# Fitting a minibinder to ribosomal protein L22

An arginine reaches out from a long helix of the target, offering a charge, hydrogen-bond donors and a greasy stem that a partner can lean on. The target is 50S ribosomal protein L22 from Planctomycetota, possibly just one domain of it, and the binder is a three-helix protein of 90 residues. Nothing here has been made or tested, so every structure and binding effect is a prediction.

Target sequence: MAKKKQVNKTQAVKEYLKANPKAKNVEVVDALAKKGIKISNNYVSNIKTTHNKRRQAVRKVVAKGGIGIPEVKAALAFLKVVGSVKAATQALAVAQEIREIV

Starting binder: SIMDAFKAELMKLLEDFGEKVDKALEEGKKKGIPSKELEKELDEIFDQTIDQILSKADEMPPDPELDKYVPKVVKILKAFHEALKMMINN

Folding the sequences together gives this model.
Amino acid sequence: MAKKKQVNKTQAVKEYLKANPKAKNVEVVDALAKKGIKISNNYVSNIKTTHNKRRQAVRKVVAKGGIGIPEVKAALAFLKVVGSVKAATQALAVAQEIREIV
Amino acid sequence: SIMDAFKAELMKLLEDFGEKVDKALEEGKKKGIPSKELEKELDEIFDQTIDQILSKADEMPPDPELDKYVPKVVKILKAFHEALKMMINN
């Protein structure tokens, strides 16, 4: 039966948009309909909106002034103590899991 | 859970980021690469890692907690990136 219909439709839309990044919603709907996949304009719009909102949130963080001087100084001090960026990022991943336990 | 799956993938991306940066710094030091050239290379590694994080988040089912988590992770990574650029331009 239709056990993974929703996942397949979402992936089909994402694959089409990856190959055709400027495609209008109508173009996506029509192209997938030719493949036997029926989706609504709103379905495509929701995927594009989630994609765009995520990118906008990240863009704000990476923009100049998106982080503070105290965070940068803490990262610098930590890097100097640990001595390698690989070791520093691994230590942060472990520290994050420890905080979740507490 | 969605968050546990994302965190597992993120851990791999952060390890890859650290390896690429360590390698770039080591080779740049050995070859005497100008600070501005090395900074460009670090910018490219950072941008690539951000794109990979976003791509992995896009693969997950919708999750409001993931939407809050991704910018926080990027903020931490940005802090590391800026600190590295300060170390280079010492």

That arginine is the target's Arg54. Each step changes binder residues in the running best, which is initially the starting design.

Step 1. Does p.Lys7Gly/p.Phe17Tyr/p.Glu19Asp weaken predicted binding? All sit in helix 1, where Lys7 pairs with target Glu100, Phe17 rests on target Val85 and Thr89, and Glu19 pairs with target Lys86. Prediction: no, binding is essentially unchanged, and the running best stays. Tyr17 and Asp19 keep the same partners, as suits such conservative swaps. Gly7 loses the salt bridge, which may be dispensable or offset by new contacts elsewhere.

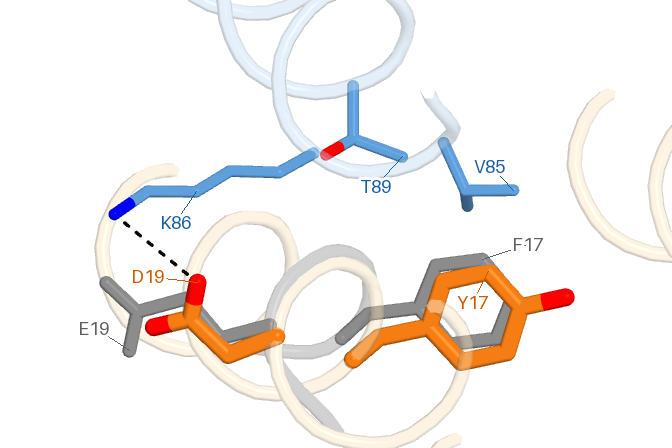
The changes p.Phe17Tyr/p.Glu19Asp beside target Val85, Lys86 and Thr89, with old side chains gray, new ones orange and target residues blue. Each close-up shows one of several predicted models, with close polar atoms joined by dashes; the discussion ignores those that don't recur across predictions.

Step 2. Is the binder expected to bind better with p.Asp22Gln? Asp22, in helix 1, touches target Ser84 and Val85 and hydrogen-bonds to the backbone of Val85 and Lys86, where a target helix begins. Prediction: no, about the same, so Asp22 stays. Gln22 holds only Lys86, but a neutral amide can still accept a backbone hydrogen bond, which may be enough.

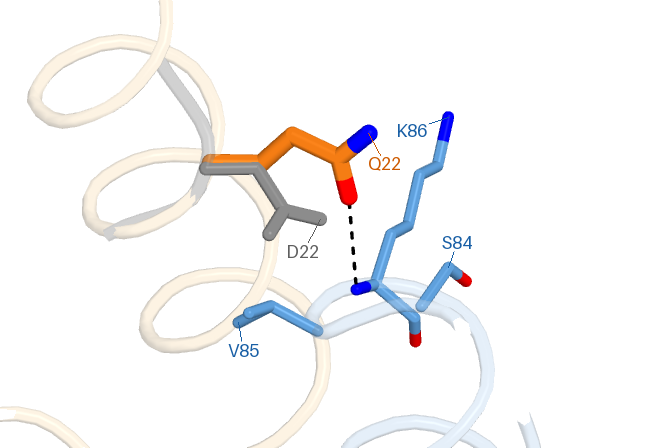
The change p.Asp22Gln beside target Ser84, Val85 and Lys86.

Step 3. If we make p.Lys7Arg/p.Val21Ile, do we lose predicted affinity? In helix 1, Lys7 pairs with target Glu100 and Val21 lies against target Val85. Prediction: no, affinity is kept, though neither change is adopted. Arg7 lies along target Glu97 and Glu100 without a salt bridge, and Ile21 still meets Val85. Each preserves the character of the old residue.

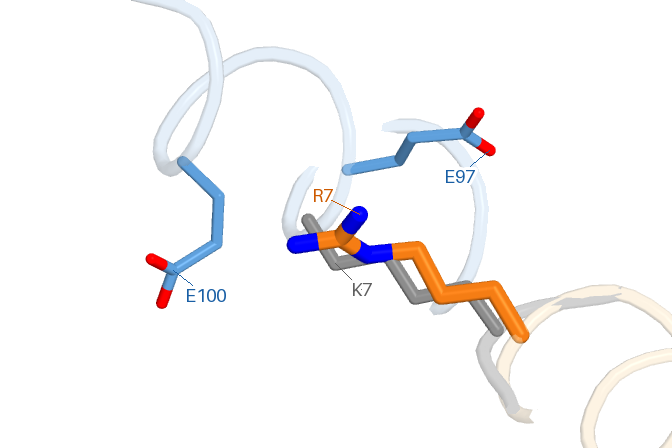
The change p.Lys7Arg beside target Glu97 and Glu100.

Step 4. Does p.Lys78Trp make this a weaker binder in the model? Lys78, in helix 3, lies across target Val62 and Ile67 and hydrogen-bonds to the Val62 backbone. Prediction: yes, weaker, and Lys78 stays. The variant cannot be placed reliably, so its contacts are unknown. A rigid indole probably cannot copy a flexible chain with a polar tip.

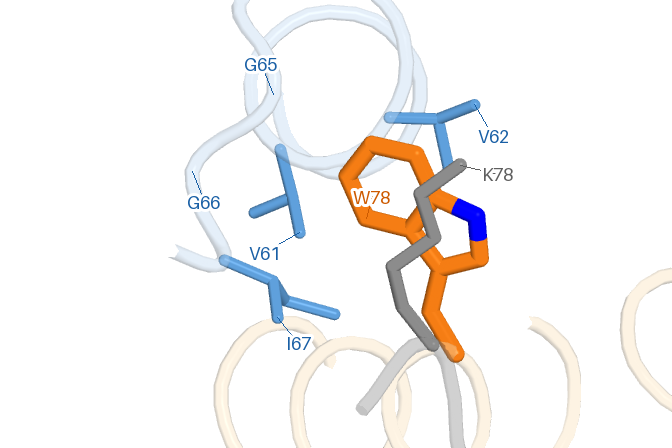
The change p.Lys78Trp near target Val61, Val62 and Ile67.

Step 5. Does computed binding improve with p.Val21Leu? Val21 is one of the helix 1 residues touching target Val85. Prediction: no, it is far worse, and the change is dropped. No trustworthy arrangement of the complex emerges. Isoleucine, of equal size, is tolerated in step 3, so the trouble may be shape: leucine branches farther from the backbone.

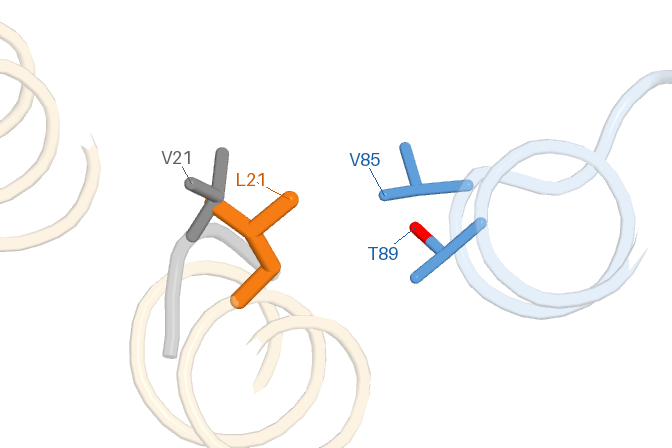
The change p.Val21Leu near target Val85 and Thr89.

Step 6. Does p.Glu82Asp cost predicted affinity? Glu82, in helix 3, rests against target Ile67 and Val72. Prediction: no, affinity holds, and the running best is unchanged. The shorter Asp82 only grazes Ile67, while binder Ile76 gains contact with target Leu92 and Gln96. The reach of Glu82 seems not to be essential.

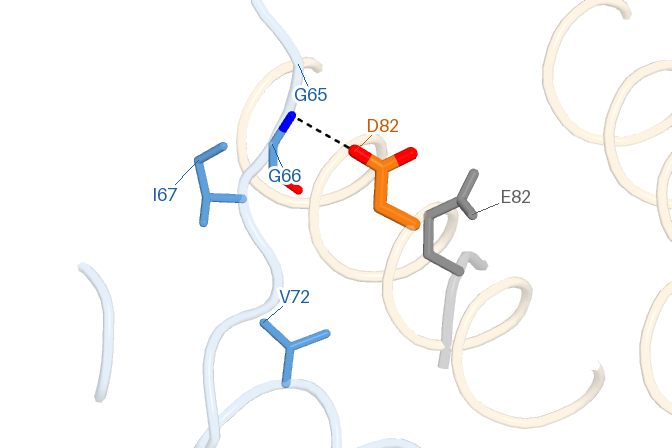
The change p.Glu82Asp near target Ile67 and Val72.

Step 7. Does p.Met60Phe/p.Asp67Thr weaken modelled binding? Met60, in the loop after helix 2, has no lasting target contact, and Asp67, in helix 3, forms a salt bridge with target Arg54. Prediction: no, it strengthens it, and both changes enter the running best. Thr67 hydrogen-bonds to Arg54 and nestles against it, Phe60 brushes target Thr10, and binder Pro62 gains target Asn46 and Ile47. Threonine's hydroxyl and methyl may suit both the tip and stem of arginine, but neither change can be credited alone.

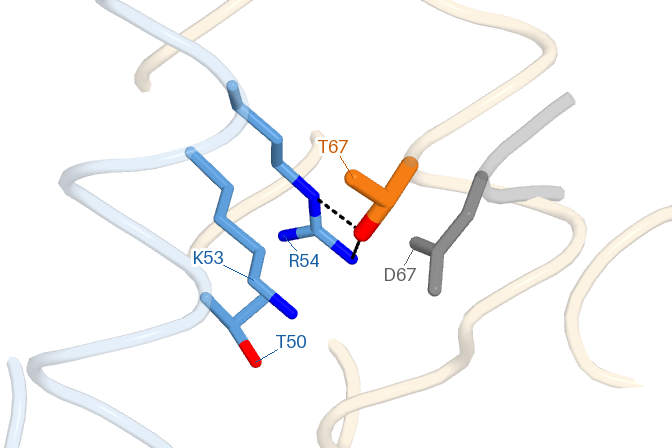
The change p.Asp67Thr near target Thr50, Lys53 and Arg54.

Step 8. Is predicted binding better with p.Pro62Tyr/p.Ile76Phe? The loop residue Pro62 sits against target Tyr43, Asn46, Ile47 and Thr50, while Ile76, in helix 3, just reaches target Leu92. Prediction: no, much worse, and both are discarded. The binder's position becomes uncertain. Losing proline may loosen the loop, or either aromatic ring may crowd the interface.

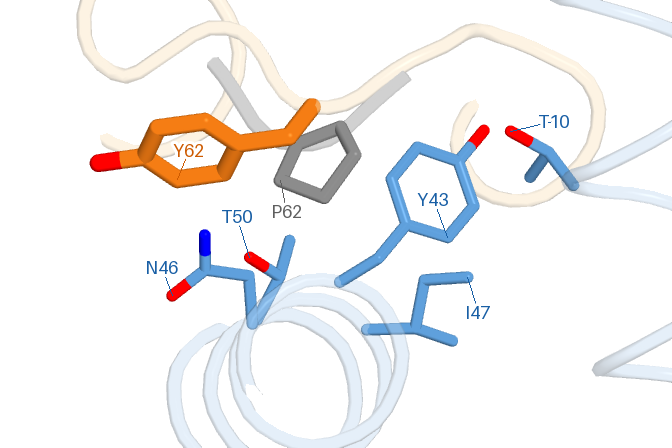
The change p.Pro62Tyr near target Tyr43, Asn46, Ile47 and Thr50.

Step 9. If we make p.Lys75Arg/p.Phe80Val/p.Met86Ile in helix 3, does computed affinity fall? Lys75 touches target Val61 and Ile67 and pairs with Glu71. Phe80 presses into target Ala75, Phe78, Leu79, Ala88, Thr89 and Leu92, and Met86 skims target Val72. Prediction: no, it rises, and all three are carried forward. Arg75 keeps lysine's partners and adds a hydrogen bond to the target Gly66 backbone, a natural job for its broad guanidinium group. Val80 touches its hydrophobic patch only lightly, and Ile86 grazes target Val72 and Leu76. This step cannot apportion the gain.

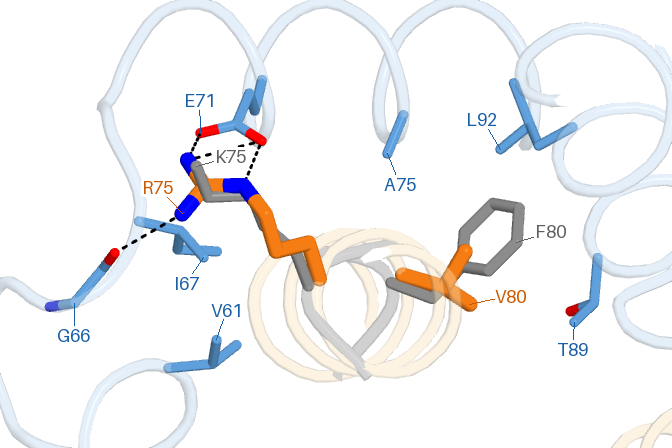
The changes p.Lys75Arg/p.Phe80Val with target Val61, Gly66, Ile67, Glu71, Ala75, Thr89 and Leu92.

Step 10. Does p.Val21Ala make the binder weaker in the model? Val21, in helix 1, still leans on target Val85. Prediction: no, stronger, and Ala21 joins the running best. Alanine keeps the Val85 contact. Elsewhere, binder Met11 meets target Ala93, binder Ile50 meets target Val58, and the backbone of binder Pro61 hydrogen-bonds to target Arg54. A methyl group perhaps lets the helices settle differently, although the tolerance of isoleucine shows that size is not the whole story.

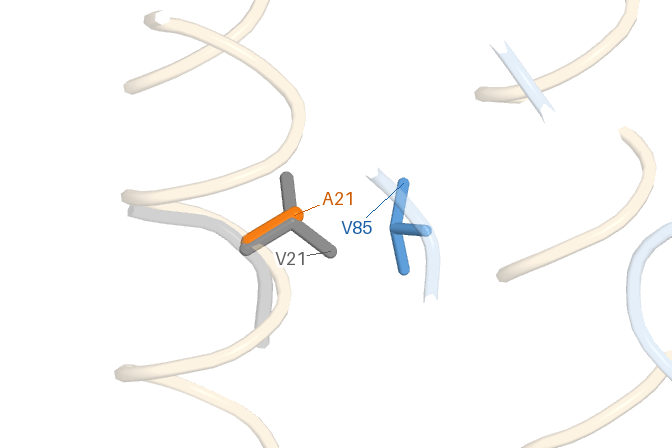
The change p.Val21Ala beside target Val85.

Step 11. Should the binder bind better, by prediction, with p.Glu59Val/p.Phe60Thr/p.Thr67Trp? Glu59, ending helix 2, skims target Val7, Thr10, Gln11 and Lys14. Phe60, in the loop, brushes target Thr10 and Arg54, and Thr67, in helix 3, hydrogen-bonds to Arg54. Prediction: no, far worse, so none is kept. Val59 and Thr60 only graze target Lys14. Trp67 lies against Arg54 without the hydrogen bond, and binder Leu54 loses its contact with that arginine. A poorer grip on Arg54 is plausible, though any of the changes could contribute.

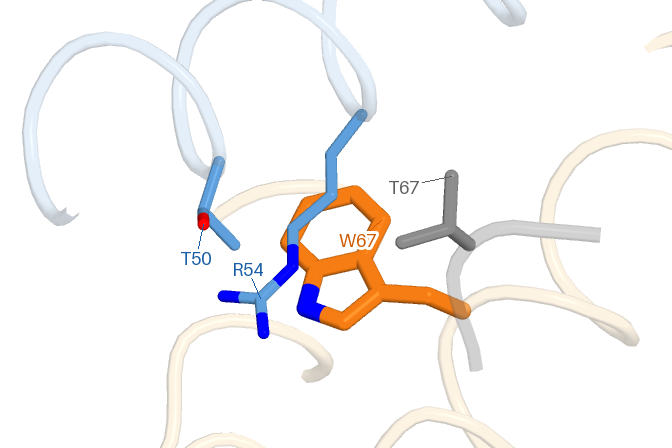
The change p.Thr67Trp near target Thr50 and Arg54.

Step 12. Do we lose predicted affinity with p.Phe46Leu? Phe46, in helix 2, rests on target Val62. Prediction: yes, affinity falls, and Phe46 stays. Leu46 makes no consistent target contact, and neighbouring Ile50 loses target Val58. Leucine is probably too short to span the gap that the ring fills.

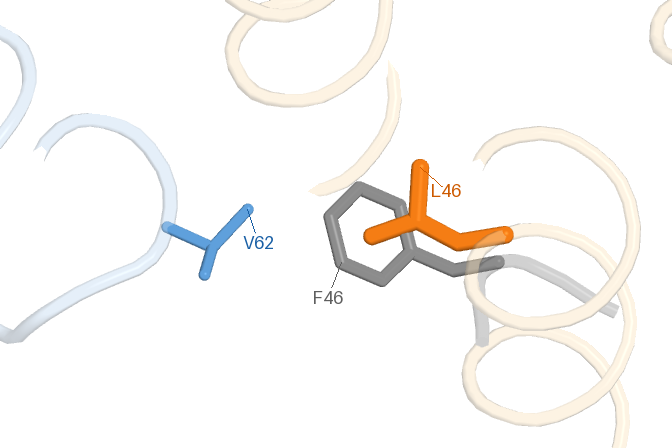
The change p.Phe46Leu near target Val62.

Step 13. Does p.Val80Phe weaken computed binding? Val80, in helix 3, lightly touches target Ala75, Leu79, Val85, Thr89 and Leu92. Prediction: yes, it is weaker, and Val80 remains. The ring regains its extensive original contacts, but binder Ile50 loses target Val58 and binder Pro61 loses its bond to target Arg54. Filling this patch may shift the binder at the expense of its fit elsewhere. This isolated reversal supports a role for valine in the gain at step 9.

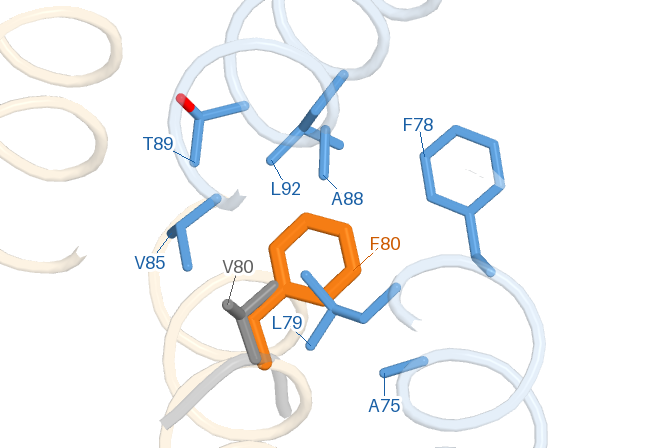
The change p.Val80Phe among target Ala75, Phe78, Leu79, Ala88, Thr89 and Leu92.

Step 14. Does modelled binding improve with p.Leu25Pro/p.Ala57Arg/p.Asp58Pro? Leu25, in helix 1, grazes target Val85. In helix 2, the Ala57 backbone hydrogen-bonds to target Arg54, while Asp58 touches target Lys14 and His51 and pairs with Arg55. Prediction: no, it is much worse, and the running best stands. The model finds no dependable placement. Prolines can disrupt both helices, and trading an acid for a nearby arginine ill suits this basic surface, but the causes cannot be separated.

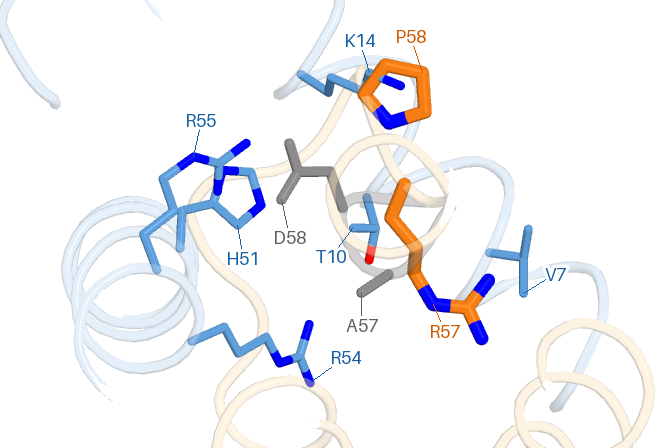
The changes p.Ala57Arg/p.Asp58Pro, laid onto the earlier design's pose, near target Lys14, His51, Arg54 and Arg55.

Step 15. If we make p.Thr67Asp/p.Arg75Lys, do we lose predicted affinity? In helix 3, Thr67 holds target Arg54, while Arg75 touches target Val61 and Ile67 and bonds to Gly66 and Glu71. Prediction: yes, it drops, and both reversals are rejected. Asp67 restores the salt bridge to Arg54, but Lys75 keeps only Val61 and Ile67. At least one of Thr67 and Arg75 appears to matter, though we cannot say which.

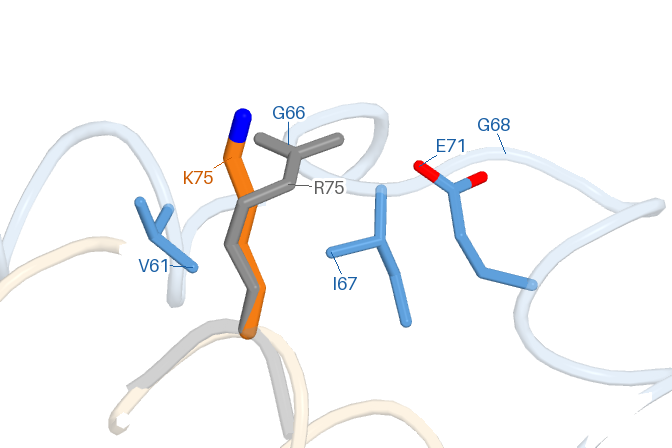
The change p.Arg75Lys near target Val61, Gly66, Ile67 and Glu71.

Step 16. Does p.Val80Tyr make this a weaker predicted binder? Val80, in helix 3, sits lightly on the patch around target Leu79 and Leu92. Prediction: yes, weaker, and valine stays. Tyr80 presses against target Ala75, Leu79, Ala88, Thr89 and Leu92, while salt bridges from binder Lys7 to target Glu97 and from binder Glu15 to target Lys86 disappear. As with phenylalanine, a ring seems to buy local contact at a wider cost.

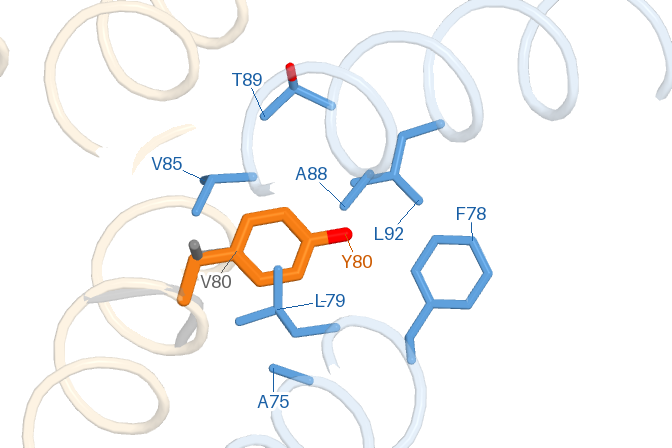
The change p.Val80Tyr among target Ala75, Leu79, Ala88, Thr89 and Leu92.

The overall best is the design from step 10, carrying p.Val21Ala/p.Met60Phe/p.Asp67Thr/p.Lys75Arg/p.Phe80Val/p.Met86Ile. It is predicted to bind far better than the start, with a confidently modelled interface.

Final binder: SIMDAFKAELMKLLEDFGEKADKALEEGKKKGIPSKELEKELDEIFDQTIDQILSKADEFPPDPELTKYVPKVVRILKAVHEALKIMINN

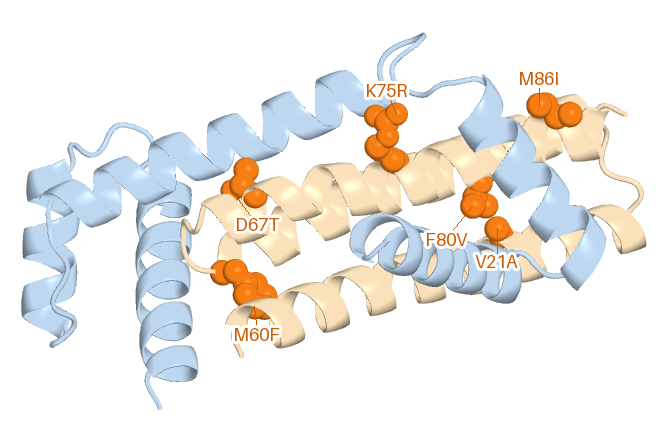
The whole final complex, with the target pale blue, the binder pale orange and side chains that differ from the start as orange spheres.

What does this target want? Around its Arg54, the predictions favor a close, partly polar fit from binder Thr67, Leu54 and the loop holding Pro61 and Pro62, with Asp58 pairing with target Arg55. Along target Val58, Val61, Val62 and Ile67, they favor hydrophobic cover from binder Ile50, Val74 and a full-length Phe46. Binder Arg75 and Lys78 add long side chains whose tips reach the target backbone, although the merits of Arg75 and Thr67 are never isolated.

Near target Val85, Thr89 and Leu92, the predictions favor small hydrophobic residues, alanine at binder position 21 and valine at 80, flanked by acids facing target Lys86. Binder positions 7, 17, 19, 22 and 82 look more forgiving. The predictions argue against leucine at 21 or 46 and aromatic rings at 78 or 80. On the less certain evidence of combined changes, they also discourage rings at 62, 67 or 76 and new prolines in the helices.